The patch covered here, on a bacterial peroxiredoxin, runs from the face of a helix across to neighbouring strands. It is largely hydrophobic, with charged side chains and histidines around it. The binder is a nanobody, numbered sequentially along its chain. Every structure and binding effect below is computed, and none is measured.

The target: MILGILVNSDKHLDDIVGLVKAAKDAGHGVKMFAMDDGTLLMEEICKQVGDGAEVAYCNHSAEPRGVKDVEGATSGSQYQNAVMVHDSDKVVVF

The starting nanobody: EVQLVESGGGLVQAGGSLRLSCVASGITLSDNLVAWYRQPPGNERDWVATILDDIERAADSVKGRFTVSRDNAKNTLYLQMNSLEPEDTATYYCWDNQNQIWGQGTLVTVSS

A model of the two together, with the target as the first chain:
Amino acid sequence: MILGILVNSDKHLDDIVGLVKAAKDAGHGVKMFAMDDGTLLMEEICKQVGDGAEVAYCNHSAEPRGVKDVEGATSGSQYQNAVMVHDSDKVVVF
Amino acid sequence: EVQLVESGGGLVQAGGSLRLSCVASGITLSDNLVAWYRQPPGNERDWVATILDDIERAADSVKGRFTVSRDNAKNTLYLQMNSLEPEDTATYYCWDNQNQIWGQGTLVTVSS
């Protein structure tokens, strides 16, 4: 299964990280896109999940929030969100 | 109307156990990501445990002591809390990700 995770807010960091780790342990793929306040979590998520998820974020949301050059994540746009949704068997939103 | 109602909270001595319930109405939980969060007095709401299909994970602070489960026939989410500590004192909330709704909470007080 490919699990898609849309991260809209900065309120669920530990839940998101726990979900990615549990999905990886169960043999599932994980794709993630962050936008709005969710971009504030990108550095910490990538640090904690490593290669457990394919991570992208909305640059338009990230720049005003001071988020840039996140190692392990792709800076992108709503195009990456659309690709994630298309590729995922199930999508959850935080 | 869509509603989540928590119950099972109360006063318990350290080392004790409680089982919390979250009954959903107006939605079916079986395919949703559902979670328990808690808010200790004077603090922010913290994640406790999540279940999605057969995927489940609990926060490191409660791992091995708390277990999340779901009874689809009763449309109910459970939190089994064992080896309770005073630091577990909080209002416990059920959260349904699909509908972005919270229950009203149930208070758990753990005395030493």

At the start, the binder's L33, L52, I55 and W95 supply hydrophobic packing. Its Y37, W47 and T50 hydrogen-bond to the target's D15, while its D53 pairs with the target's K90.

## Positions 52, 53 and 97

What happens to predicted affinity with L to F at position 52, D to M at 53 and N to D at 97? It falls sharply, and no reliable pose emerges. The original residues pack against the target's L3 and K90, form a salt bridge to K90 and hydrogen-bond to V93's backbone. With all three changed, no single edit can be blamed.

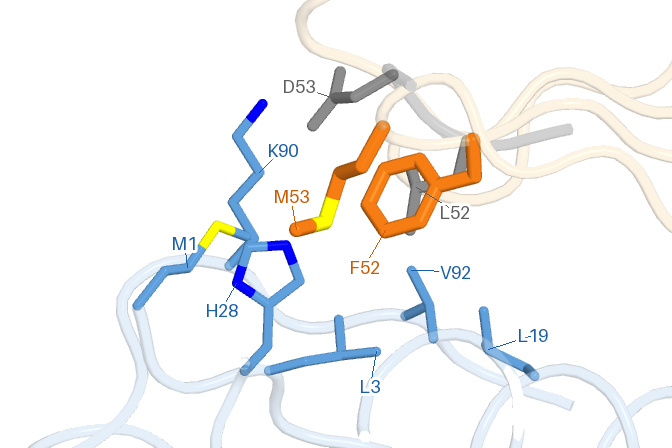
L to F at 52 and D to M at 53 near the target's L3 and K90, with old side chains gray, new ones orange and target residues blue. Throughout, dashed lines are the polar contacts of just the one model drawn; the text goes by what most predictions agree on, which may be fewer bonds.

## Positions 29 and 57

Should L to I at position 29 and R to H at 57 go into affinity maturation? Yes, they are predicted to boost binding, and this mutant becomes the running best. Position 29 has no lasting target contact either way. In CDR2, R57 sits near the target's like-charged K21, whereas H57 hydrogen-bonds to the backbone of the target's D15 and L19. Relief of repulsion may contribute.

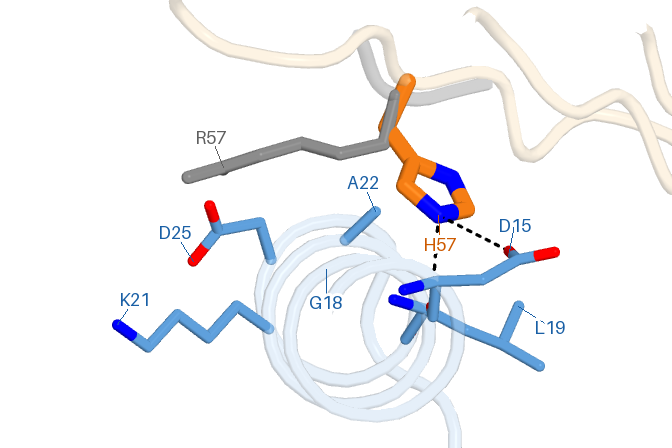
R to H at 57 beside the target's D15, G18, L19, K21 and A22.

## Positions 52, 53 and 54

Do L to D at position 52, D to T at 53 and D to L at 54 help or harm modelled binding? They harm it badly. D52 takes over the salt bridge to the target's K90, T53 hydrogen-bonds there, and L54 gains packing on the target's M1, L3 and H28. But position 52 leaves the target's L3, and the binder's I55 loses the target's A23 and H28. The new contacts apparently cannot replace that packing.

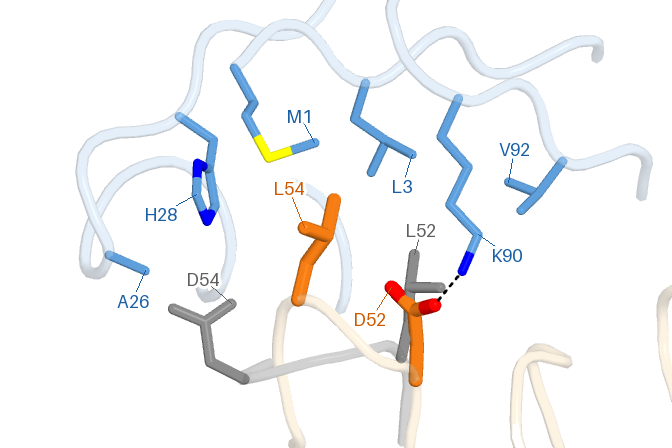
D to L at 54 and L to D at 52 near the target's M1, L3, H28 and K90.

## Positions 31 and 97

How do D to E at position 31 and N to D at 97 affect the computed favourability of binding? It goes down. Both positions keep their hydrogen bonds, to the target's K90 and V93 respectively, and D97 adds packing on V92 and V93. The contacts leave this loss unexplained.

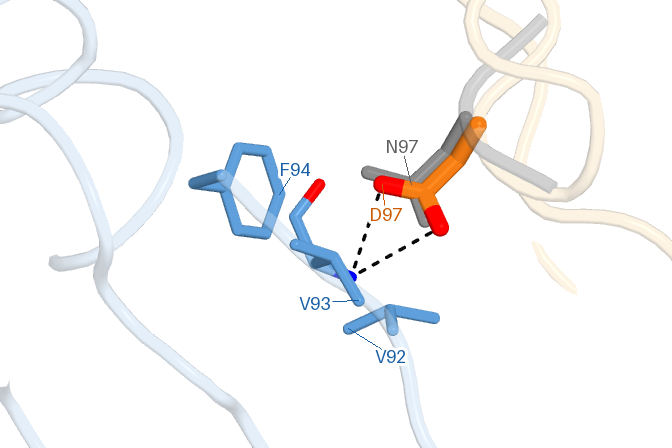
N to D at 97 beside the target's V92, V93 and F94.

## Positions 56, 58 and 97

Is the mutant with E to L at position 56, A to Y at 58 and N to S at 97 a stronger predicted binder than the running best? Yes, and all three edits carry forward. L56 and Y58 make no consistent contact, while S97 keeps the bond to the backbone of the target's V93. Elsewhere, the binder's L52 and W102 gain packing on the target's V92 and H12 respectively, though other contacts lapse. A subtle resettling may explain the gain.

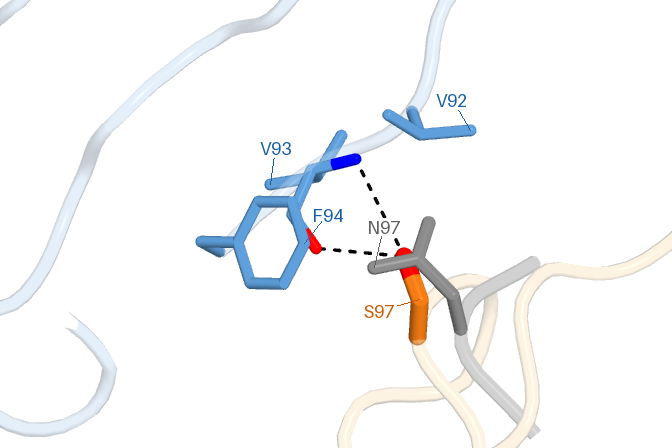
N to S at 97 beside the target's V92, V93 and F94.

## Positions 54 and 57

What happens to modelled affinity with D to E at position 54 and H to A at 57? It rises, giving a new running best. Position 54 has no stable contact before or after. A57 gives up histidine's hydrogen bonds and packs only on the target's G18, while the binder's L33 and W47 regain the target's L19 and G18 respectively. A small side chain may let the helix sit closer.

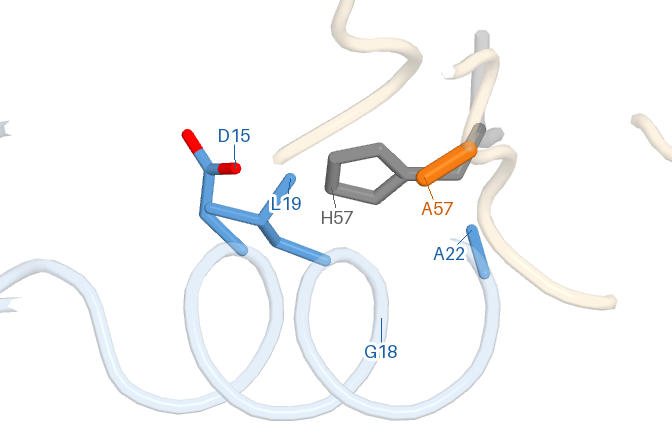
H to A at 57 against the target's D15, G18, L19 and A22.

## Positions 52 and 53

Do L to S at position 52 and D to G at 53 belong in the maturation round? No, they are predicted to undermine binding severely, leaving no dependable pose. Leucine's packing on the target's L3, K90 and V92 is removed along with the salt bridge. Serine is probably too small and polar for that greasy patch.

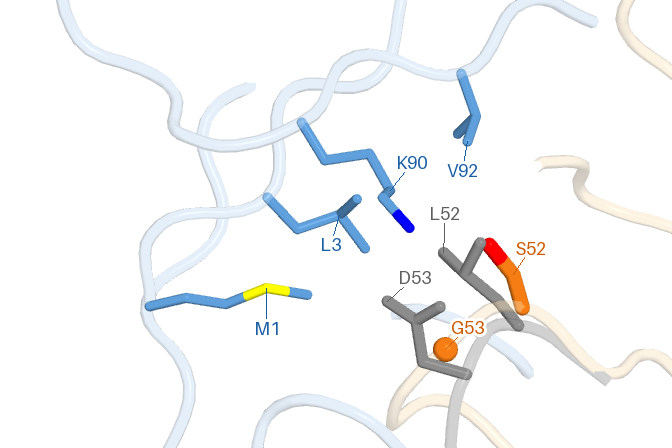
L to S at 52 and D to G at 53, overlaid on the earlier pose near the target's L3, K90 and V92.

## Positions 33 and 57

Put plainly, are L to I at position 33 and A to R at 57 expected to help or harm? They harm, greatly. In CDR1, I33 loses leucine's hold on the target's L19, V92 and F94. R57 still meets the target's G18, but the pose shifts and the binder's Y37 abandons the target's H12 and D15. Isoleucine's different branching, arginine's bulk or both could be responsible.

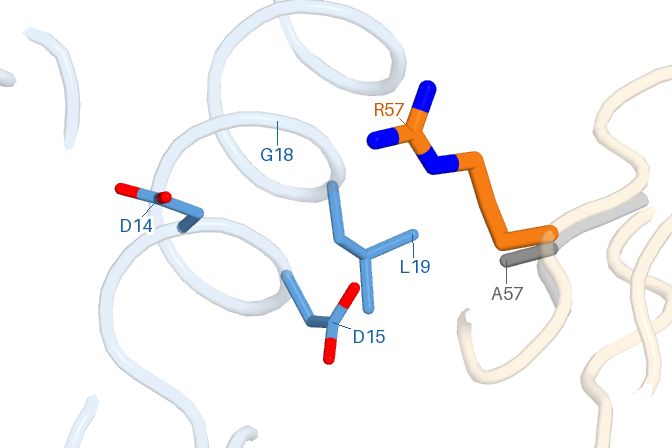
A to R at 57 near the target's D15 and G18, with the old binder overlaid on the new pose.

## Positions 50, 53 and 55

How does the predicted favourability of binding respond to T to E at position 50, D to W at 53 and I to Y at 55? It drops steeply, with no convincing pose. Glutamate replaces a hydrogen-bond partner of the target's D15 with a like charge. The aromatics may also crowd the target's K90 and the A22, A23 and H28 patch where the binder's I55 rests.

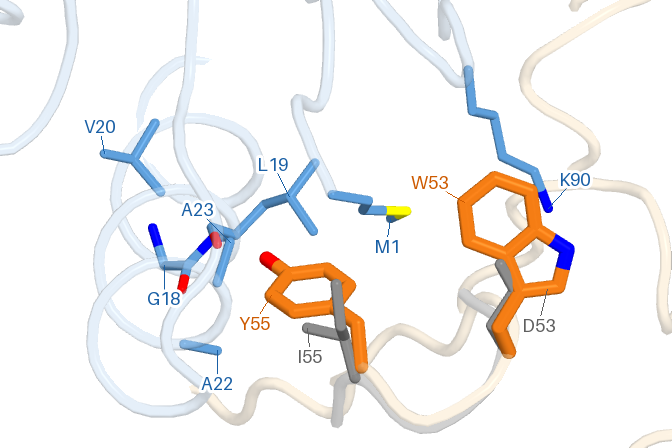
I to Y at 55 and D to W at 53, overlaid on the earlier pose near the target's A22, A23 and K90.

## Positions 35 and 55

Does the mutant with A to G at position 35 and I to S at 55 beat the running best in predicted binding? No, it is far weaker and sits differently. G35 loses a glancing contact with the target's D15. S55 merely brushes the target's A26, where isoleucine covers A22, A23 and H28. That lost nonpolar cover seems the likelier cause.

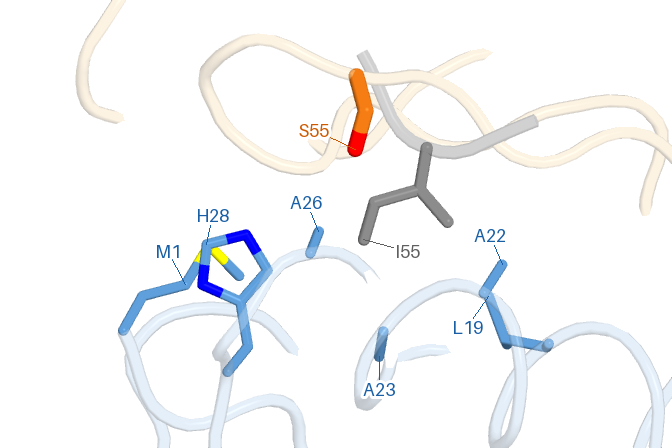
I to S at 55 near the target's A22, A23, A26 and H28.

## Positions 33, 52 and 97

What do L to R at position 33, L to F at 52 and S to L at 97 do to computed affinity? It plunges, and the pose becomes uncertain. Arginine brings a charge to the spot among the target's L19, V92 and F94, a plausible cause. The other edits, facing the target's L3 and V93, cannot be judged separately.

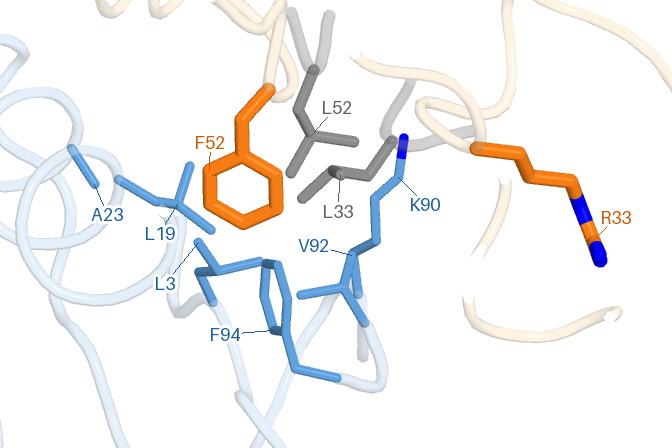
L to F at 52 and L to R at 33, overlaid on the earlier pose near the target's L3, L19, V92 and F94.

## Positions 31, 56 and 95

Should D to Y at position 31, L to F at 56 and W to F at 95 go forward? No, they are expected to weaken binding. Y31 gains a backbone hydrogen bond with the target's K90, and position 56 still only grazes the target's A22. In CDR3, tryptophan spans the target's H12 and F94, but phenylalanine reaches only H12, suggesting that the larger ring matters.

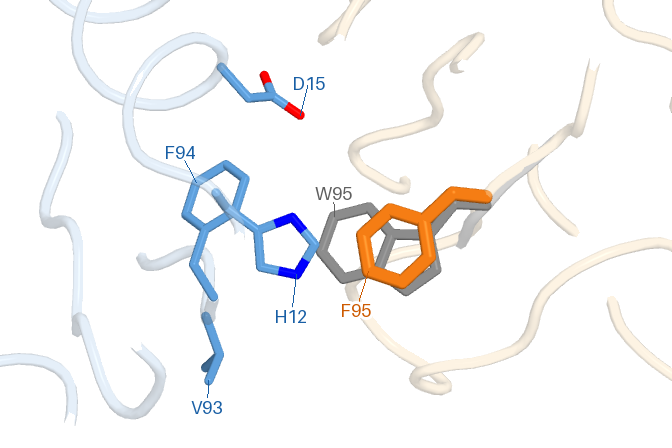
W to F at 95 near the target's H12 and F94.

## Positions 55 and 95

Do I to S at position 55 and W to F at 95 help or hurt predicted binding? They hurt it greatly, and no trustworthy pose remains. Both edits shrink hydrophobic side chains, one on the target's A22, A23 and H28, the other on its H12 and F94. Weakening both spots probably leaves too little to anchor the binder.

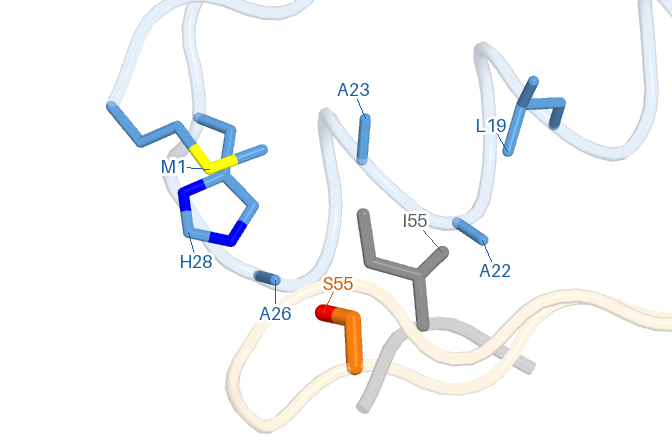
I to S at 55 beside the target's A22, A23 and H28.

## Positions 33 and 52

How is the modelled favourability of binding affected by L to D at position 33 and L to I at 52? It goes far down, without a credible pose. Burying aspartate against the target's L19, V92 and F94 would be costly, and isoleucine may fit differently against its L3 and V92.

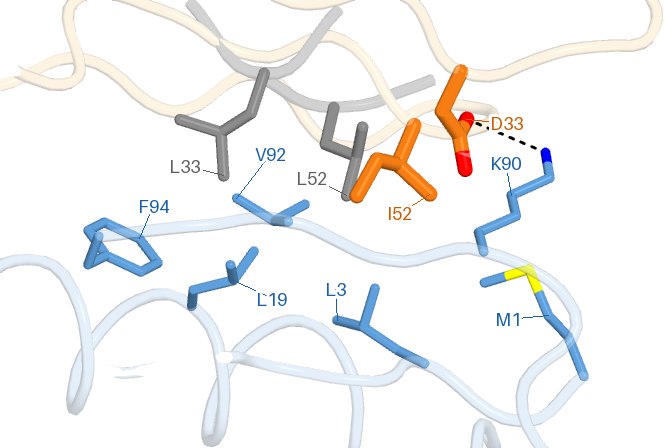
L to I at 52 and L to D at 33 near the target's L3, L19, V92 and F94.

## Positions 33 and 56

Is the mutant with L to P at position 33 and L to G at 56 predicted to bind more strongly than the running best? No, much more weakly. P33 keeps the target's V92 and F94 but misses L19, which the binder's L52 picks up. G56 still skims the target's A22, and the binder's S97 loses its bond to the target's V93. Proline's rigidity and glycine's flexibility may both disturb the loops.

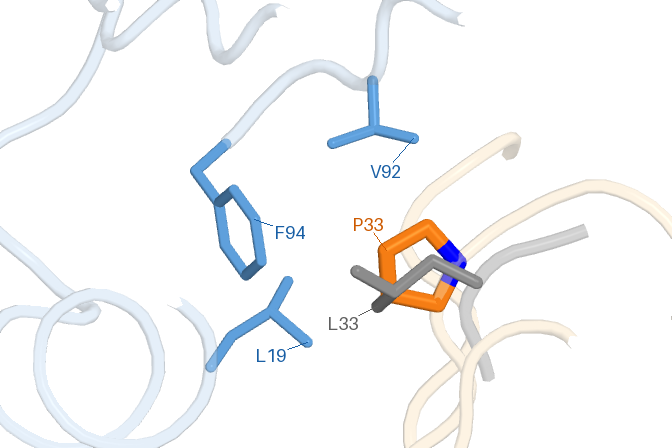
L to P at 33 against the target's L19, V92 and F94.

## Positions 56 and 95

What happens to expected affinity with L to M at position 56 and W to D at 95? It falls a long way. Position 56 stays marginal, but D95 loses the target's H12 and F94. The binder's Y37 and W47 also lose hydrogen bonds to the target's H12 and D15 respectively, so tryptophan may brace its neighbours.

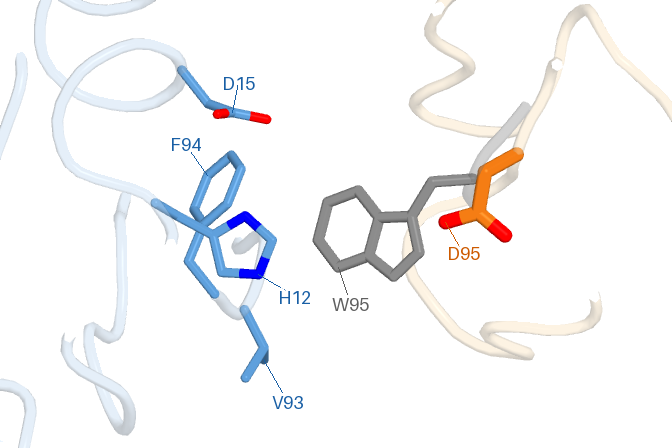
W to D at 95 near the target's H12, D15 and F94.

## Positions 35 and 95

Are A to E at position 35 and W to T at 95 worth taking into maturation? No, predicted binding suffers heavily. T95 no longer holds the target's H12 or F94. E35 presses a negative charge against the target's D15, which loses its hydrogen bonds from the binder's W47 and T50. Repulsion and lost packing probably compound.

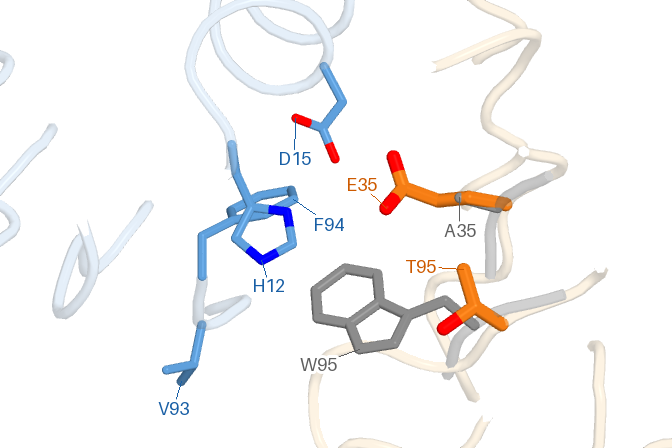
W to T at 95 and A to E at 35 near the target's H12, D15 and F94.

## Positions 52 and 53

Do L to F at position 52 and D to N at 53 help or harm computed binding? Neither, really, so the running best stands. F52 packs on the target's L3, K90 and V92 just as leucine does. N53 only brushes the target's M1 and K90, so the salt bridge appears dispensable, at least alongside F52.

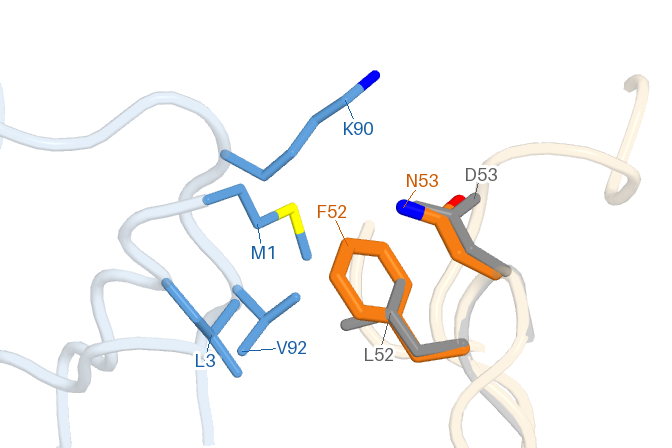
L to F at 52 and D to N at 53 beside the target's M1, L3, K90 and V92.

## What this target wants

The best design overall is predicted to bind far better than the start, with a confidently modelled interface. It carries I29, E54, L56, A57, Y58 and S97.

Its sequence: EVQLVESGGGLVQAGGSLRLSCVASGITISDNLVAWYRQPPGNERDWVATILDEILAYADSVKGRFTVSRDNAKNTLYLQMNSLEPEDTATYYCWDSQNQIWGQGTLVTVSS

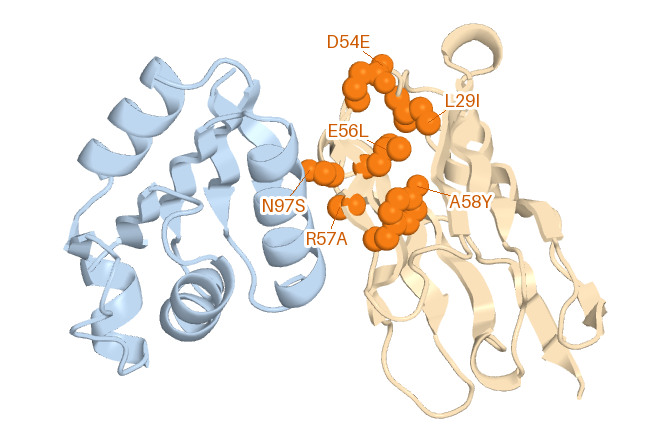
The whole final complex, with the target pale blue, the binder pale orange and side chains that differ from the start as orange spheres.

The predictions favor keeping four hydrophobic anchors on the binder: leucine at 33 against the target's L19, V92 and F94; leucine, or possibly phenylalanine, at 52 against L3 and V92; isoleucine at 55 against A22, A23 and H28; and tryptophan at 95 across H12 and F94. They also favor preserving the hydrogen bonds from the binder's Y37, W47 and T50 to the target's D15, and from its S97 and Q100 to the backbone of the target's V93. Small residues appear to suit binder positions 57 and 97, while the charge at 53 looks negotiable.

Since edits always come in groups, these preferences are inferences. What the predictions consistently disfavor is an acid introduced beside the target's D15, or a charged or small polar residue in place of a hydrophobic anchor.